# Designing a nanobody against NapD

The target is the chaperone NapD from Thalassobaculum.

Target sequence: MSAECHIASLLIQCRPTALEALAATIGAEPGVEVPITDPTGTLIAMLESPDQGTIADLAHRFTGLAGVLSCNLVFHGIDGEAGQPDPTALAGNGKAEGVDDERA

Starting nanobody: DVQLVESGGGLVQPGGSLRLSCAASGRTSSITITGWFRQAPGKEREFVVAIFSNGNTADAVSLEGRFTISRDNAKNTVYLQINSLRPEDTAVYYCASPTFGRDSSGRLRKAGDYWGQGTLVTVSS

A model of the two together, with the target as the first chain:
Amino acid sequence: MSAECHIASLLIQCRPTALEALAATIGAEPGVEVPITDPTGTLIAMLESPDQGTIADLAHRFTGLAGVLSCNLVFHGIDGEAGQPDPTALAGNGKAEGVDDERA
Amino acid sequence: DVQLVESGGGLVQPGGSLRLSCAASGRTSSITITGWFRQAPGKEREFVVAIFSNGNTADAVSLEGRFTISRDNAKNTVYLQINSLRPEDTAVYYCASPTFGRDSSGRLRKAGDYWGQGTLVTVSS
């Protein structure tokens, strides 16, 4: 059971002609999803990792891919509350467990 | 589950403005990103703009900054302000939120996408 999980989003701008290949390459990386692409040259990648160093390494690697013009970290959060309460007395959304492994 | 409901579409003149709303309900704590997409008649759906749970945004380059996204956390509602409307902005606008969960090995994976039913924006001269 992991104590924390870093979740990050990268805004990647690229040459439009490289978009399809970049989406495939980036999305094939373990722990990476590419939920949003735009054919004029924008991708949003979502990354998960046990530490920020791995996220930084991936961002560095993606910046170096052919056709990438920029790669910027636009979101970073830590999901460390898998299957357990936060002082989740917070919102009372019923199950504001931010959460997690309900599928297991 | 998460439910998304768009509203605010309608008929407007070129140069006008509209504000679209995307109200989220249900297990909204799983939402880290909400995006707006649009689909014009006869075209593929295209990305417009997105907002992350920390307030950062990302937009499609071709839209020239005419689209502004914001969020009211108290209402679990994301807004899309569309300014300087043009006939080519005529489309059904959808909001969507990918959600994430963990697989049996504990790794984060995309669990699904929640989409609203869409709201029609018509820009006519």
């Amino acid at each position: 059971m992991s104590a924390e999980c870093h979740i990050a989003s990268l805004l990647i701008q690229c040459r439009p002609t490289a978009l399809e290949a970049l989406a495939a390459t980036i999305g094939a990386e373990p722990g990476v999803e590419v939920p949003i692409t735009d054919p004029t040259g924008t991708l949003i990648a979502m990354l998960e990792s046990p530490d920020q160093g791995t996220i930084a390494d991936l961002a560095h690697r993606f910046t170096g891919l052919a056709g990438v013009l920029s790669c910027n970290l636009v979101f970073h959060g830590i999901d460390g509350e898998a299957g357990q309460p936060d002082p989740t007395a917070l919102a009372g959304n019923g199950k504001a467990e931010g959460v997690d492994d309900e599928r297991a | 589950d998460v439910q998304l409901v768009e509203s605010g579409g309608g008929l407007v003149q070129p140069g006008g403005s509209l504000r679209l709303s995307c109200a989220a309900s249900g297990r909204t704590s799983s939402i880290t990103i909400t995006g707006w997409f649009r689909q014009a008649p006869g075209k593929e759906r295209e990305f417009v703009v997105a907002i992350f749970s920390n307030g950062n945004t990302a937009d499609a380059v071709s839209l020239e900054g005419r689209f502004t996204i914001s969020r009211d956390n108290a209402k679990n509602t994301v807004y899309l302000q569309i300014n300087s409307l043009r006939p080519e902005d005529t489309a059904v606008y959808y909001c969507a939120s990918p959600t994430f969960g963990r697989d049996s090995s504990g790794r984060l994976r995309k669990a699904g996408d929640y989409w609203g039913q869409g709201t029609l924006v018509t820009v006519s001269s």

The site is a face of NapD's β-sheet, including I36, I44, M46, V74 and F75, with the adjoining loops. Residues are numbered sequentially along each chain, not by an antibody scheme. All structures and binding changes here are computed, not measured in the lab. Each round mutates the template, meaning the best nanobody so far.

## Round 1

Should P98W, G101A and K110R be avoided?

Result: Not necessarily; the prediction is neutral, and the template stays.

In CDR3, W98 adds target I36 to proline's contact with P35, R110 forms a salt bridge with target E33, and A101 touches nothing steadily. However, the pose shifts and binder I33 loses target I36 and I44, which may cancel the gains.

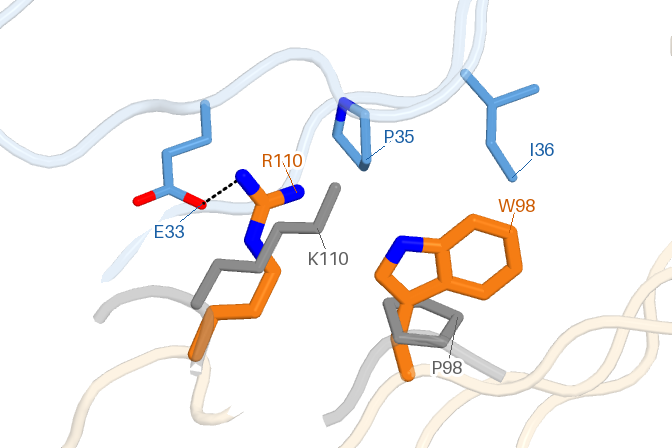
K110R and P98W near target E33, P35 and I36, with old side chains gray, new ones orange and the target blue. The close-ups each come from a single predicted structure, whose polar contacts are dashed; a bond that most other predictions lack is treated as absent in the text.

## Round 2

Do S53F and N54Y damage binding?

Result: They do; predicted binding suffers, and the template stays.

In CDR2, S53 grazes target F75, while N54 packs against it and hydrogen-bonds to the V74 backbone. The variant has no reliable pose. Two large rings may be too bulky here.

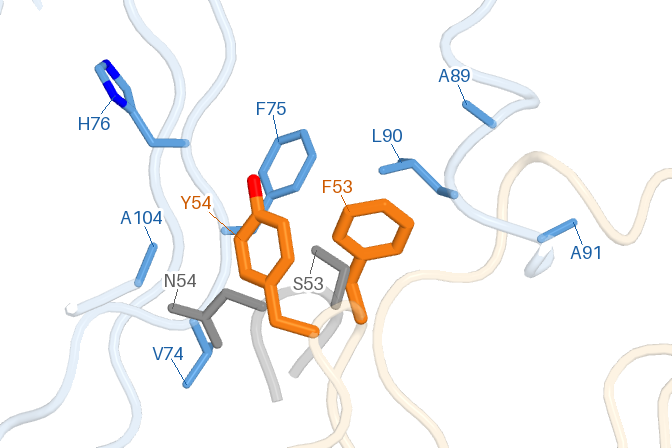
N54Y and S53F near target V74, F75 and H76.

## Round 3

Is complex formation favored or disfavored by G101L and R102K?

Result: Neither; predicted formation is unaffected, so the template stands.

CDR3 position 101 still finds no steady partner. Lysine retains the positive charge at 102 and the salt bridge to target D79, which fits the unchanged outcome.

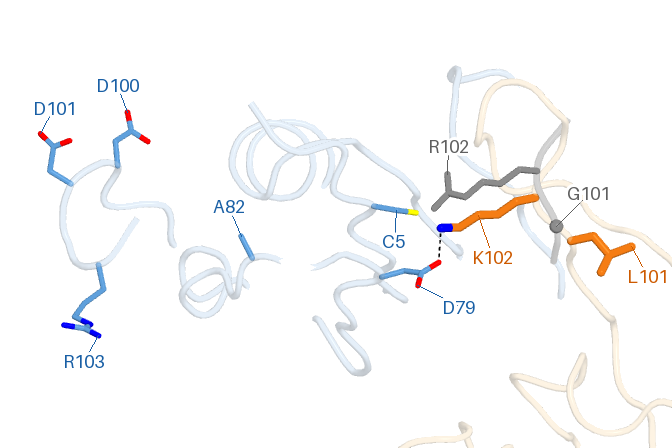
R102K and G101L with target residues including D79 and A82.

## Round 4

Is the R27L, D103Q variant a worse binder than the template?

Result: No, it is predicted to be equivalent and is not adopted.

Neither position, in CDR1 and CDR3 respectively, steadily contacts NapD before or after. Binder K110 loses target E33 without apparent cost.

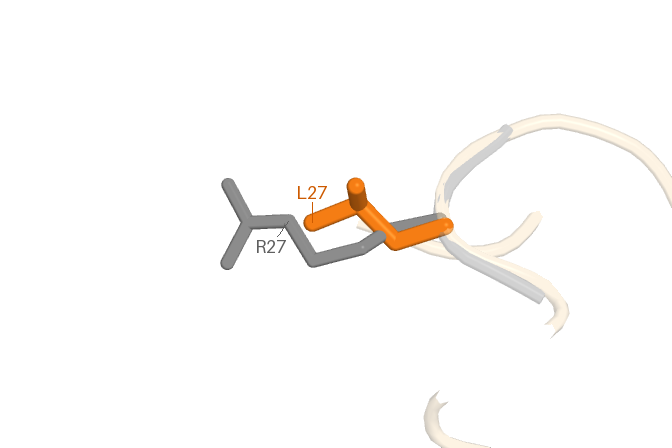
R27L, with no target residue close enough to draw.

## Round 5

What is the binding verdict on I33Y and F52I?

Result: Unfavorable, with weaker predicted binding; the template stays.

Binder I33, in CDR1, rests on target I36 and I44, while F52, in CDR2, covers target S9, I44, V74 and F75. Swapping aliphatic and aromatic shapes leaves no dependable pose, perhaps because this largely hydrophobic patch demands a particular fit.

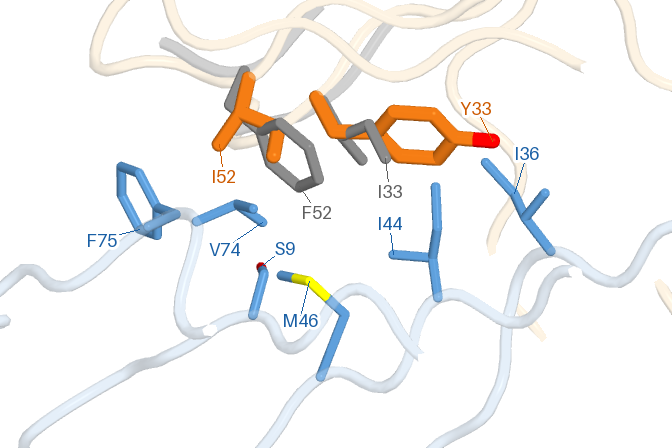
F52I and I33Y, laid onto the earlier pose, near target S9, I36, I44, V74 and F75.

## Round 6

Should F52Y be avoided?

Result: No, it boosts predicted binding and enters the template.

The ring gives up target I44 but keeps S9, V74 and F75, and its new hydroxyl hydrogen-bonds to S9. Tyrosine probably suits this spot because it satisfies a polar group amid hydrophobic neighbors.

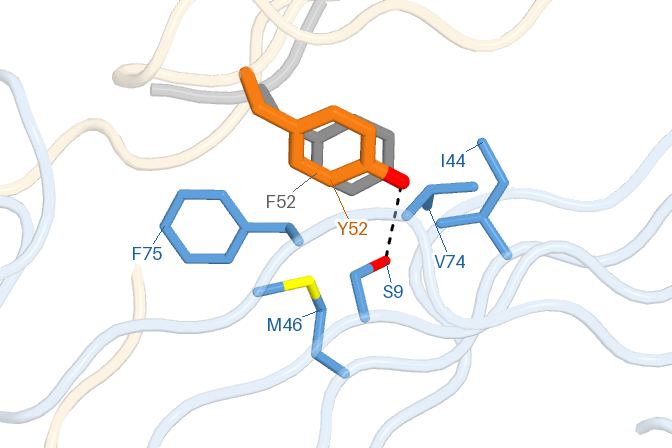
F52Y among target S9, I44, M46, V74 and F75.

## Round 7

Do S29M and F100Y damage binding?

Result: They do; predicted binding suffers badly, and the template stays.

S29, in CDR1, has no steady partner, whereas F100, in CDR3, lies against target E33, P35 and M46. The variant yields no trustworthy pose. A hydroxyl may fit poorly at 100, though methionine could also be responsible.

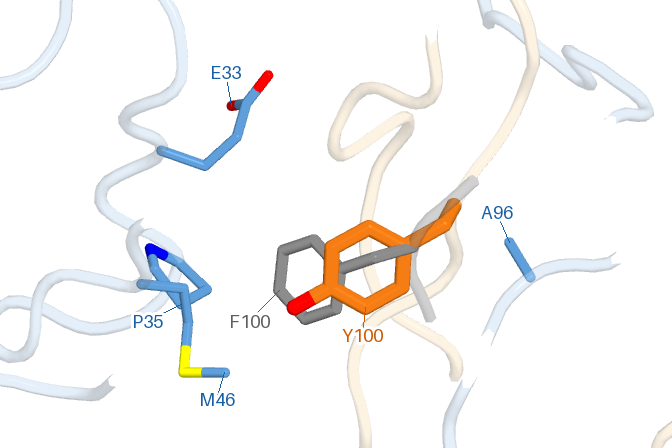
F100Y, laid onto the earlier pose, near target E33, P35 and M46.

## Round 8

Is complex formation favored or disfavored by N54H and A111I?

Result: Favored, according to the prediction; both are carried forward.

Position 54 trades target F75 for the loop residues P85 and D86, while I111 in CDR3, like the alanine before it, makes no steady contact. The shifted pose also separates binder E46 from target D38, plausibly easing charge repulsion. Neither mutation can be credited alone.

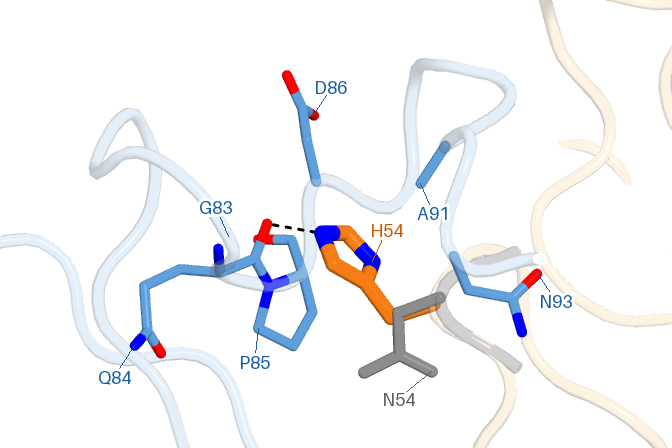
N54H beside target Q84, P85 and D86.

## Round 9

Is the T28K, T32F variant a worse binder than the template?

Result: No, it is predicted to be better and becomes the template.

In CDR1, T32 hydrogen-bonds to the backbone of target P87. Phenylalanine loses that bond but packs against M46, F75, P85 and P87. Position 28 loses a slight touch on target L90. Broader hydrophobic coverage at 32 is a likely, though unisolated, explanation.

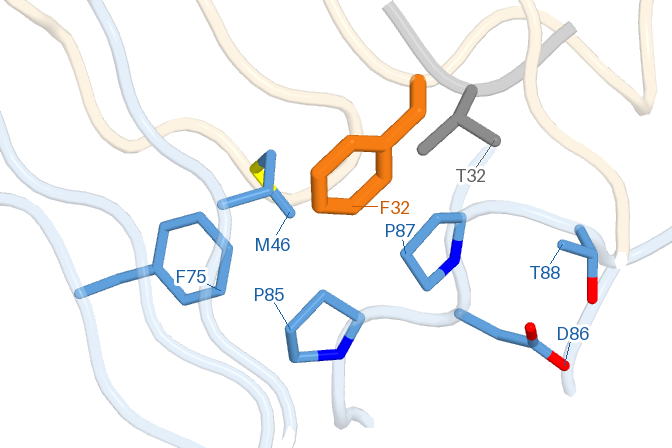
T32F among target M46, F75, P85 and P87.

## Round 10

What is the binding verdict on S29G and R109F?

Result: Unfavorable, with much weaker predicted binding; the template stays.

S29 only brushes target L90, and glycine has no steady contact. In CDR3, R109 skims target V32 and E33, and phenylalanine only E33. Such small contact changes do not explain the drop.

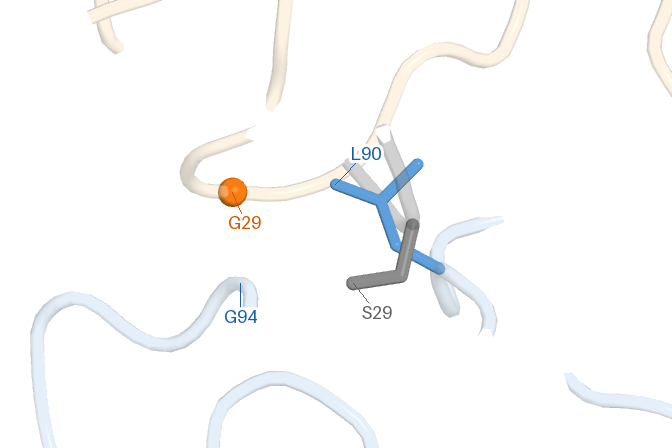
S29G near target L90 and G94.

## Round 11

Should S29D, S53A and G101R be avoided?

Result: Yes, together they lower predicted binding; the template stays.

Positions 29 and 101 lose glancing contacts with target L90 and T88 respectively, while A53 starts to graze L90. Elsewhere, binder I33 regains target I36 and I44, but binder A58 and F100 lose target L11 and M46. These mixed changes identify no clear cause.

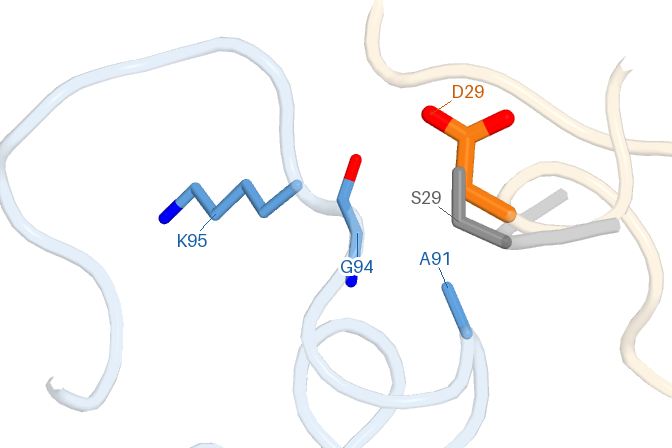
S29D near target A91, G94 and K95.

## Round 12

Does A58I damage binding?

Result: It does; predicted binding falls sharply, and alanine stays.

A58, in CDR2, packs against target L11. Isoleucine reaches I44 and V74 too, yet more contact need not mean a better fit. The branched side chain may crowd a space sized for a methyl group.

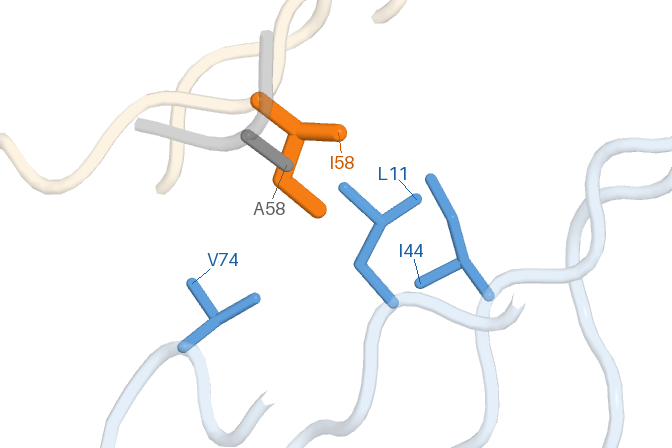
A58I against target L11, I44 and V74.

## Round 13

Is complex formation favored or disfavored by Y52I and F100W?

Result: Strongly disfavored in the prediction; the template stays.

Isoleucine removes the ring and the hydroxyl that bonds to target S9. Tryptophan enlarges a side chain resting on target P35, M46 and P87. No reliable pose emerges, and either change could be responsible.

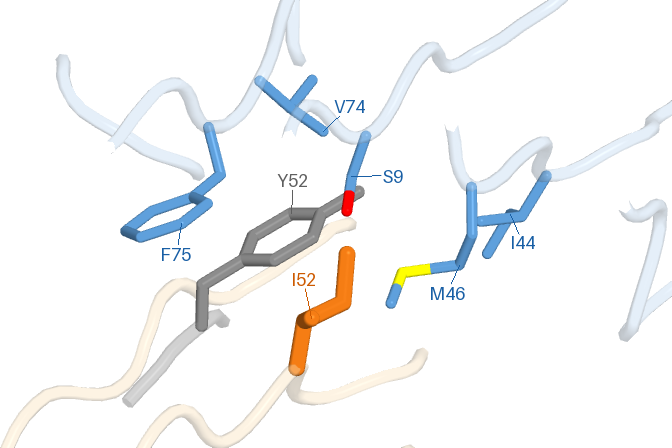
Y52I near target S9, V74 and F75.

## Round 14

Is the R27Y variant a worse binder than the template?

Result: Yes, it is predicted to be worse, so arginine stays.

Tyrosine gives this previously unengaged position a contact with target L90, while binder E46 loses target T40. The contacts offer no clear explanation for the decline.

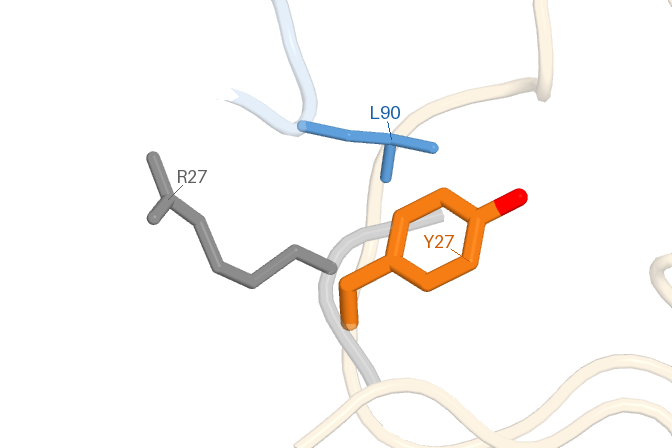
R27Y beside target L90.

## Round 15

What is the binding verdict on F32L, R107Y and L108N?

Result: Favorable, with stronger predicted binding; all three join the template.

L32 keeps target M46 and adds T88, releasing F75, P85 and P87. In CDR3, Y107 packs against target P30, G31 and E48, which arginine only grazes. N108 retains the backbone hydrogen bond to E48 and packs there instead of on P87. Binder I33 also recovers target I36 and I44. The benefit may come from this overall reseating.

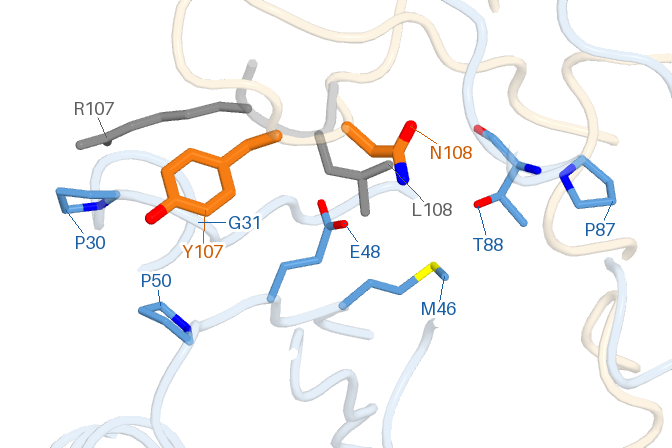
L108N and R107Y near target P30, G31, E48 and P87.

## Round 16

Should S53D and R109S be avoided?

Result: Not necessarily; predicted binding is about the same, and the template stays.

Position 53 has no steady contact either way. R109 now hydrogen-bonds to the backbone of target G27 and V32, whereas serine merely brushes E33, so those bonds appear dispensable.

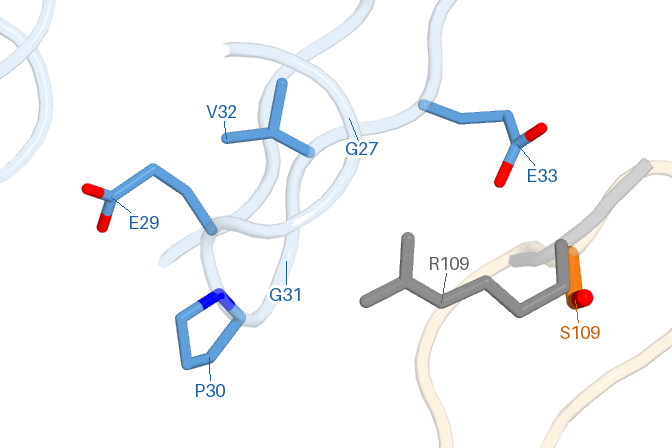
R109S near target G27, V32 and E33.

## What NapD wants from a binder

The best design comes from round 15 and carries T28K, T32L, F52Y, N54H, R107Y, L108N and A111I. It has a confidently modelled interface and far better predicted binding than the starting nanobody.

Final sequence: DVQLVESGGGLVQPGGSLRLSCAASGRKSSILITGWFRQAPGKEREFVVAIYSHGNTADAVSLEGRFTISRDNAKNTVYLQINSLRPEDTAVYYCASPTFGRDSSGYNRKIGDYWGQGTLVTVSS

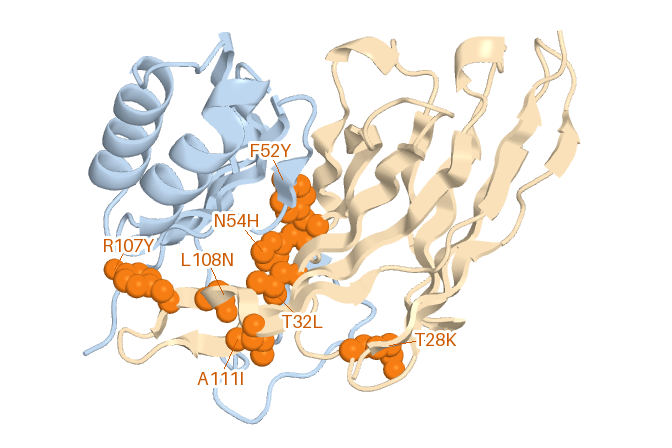
The final complex, with the target pale blue, the binder pale orange and mutated side chains as orange spheres.

The predictions favor a fitted hydrophobic core. Binder I33, F37, F47 and P98 cover the patch around target I36 and I44, while F100 rests on target P35 and M46. The clearest single preferences are tyrosine at binder 52, pairing with target S9, and small alanine at 58.

Within combined mutations, the predictions also favor a hydrophobic residue at binder 32 against target M46, histidine at 54, and Y107 with N108 beside target E48, which also forms a salt bridge with binder R102.

They argue against isoleucine at binder 58 and tyrosine at 27. Isoleucine at 52, larger rings at 100 and substitutions at 29 also warrant caution, although each appears only alongside other mutations.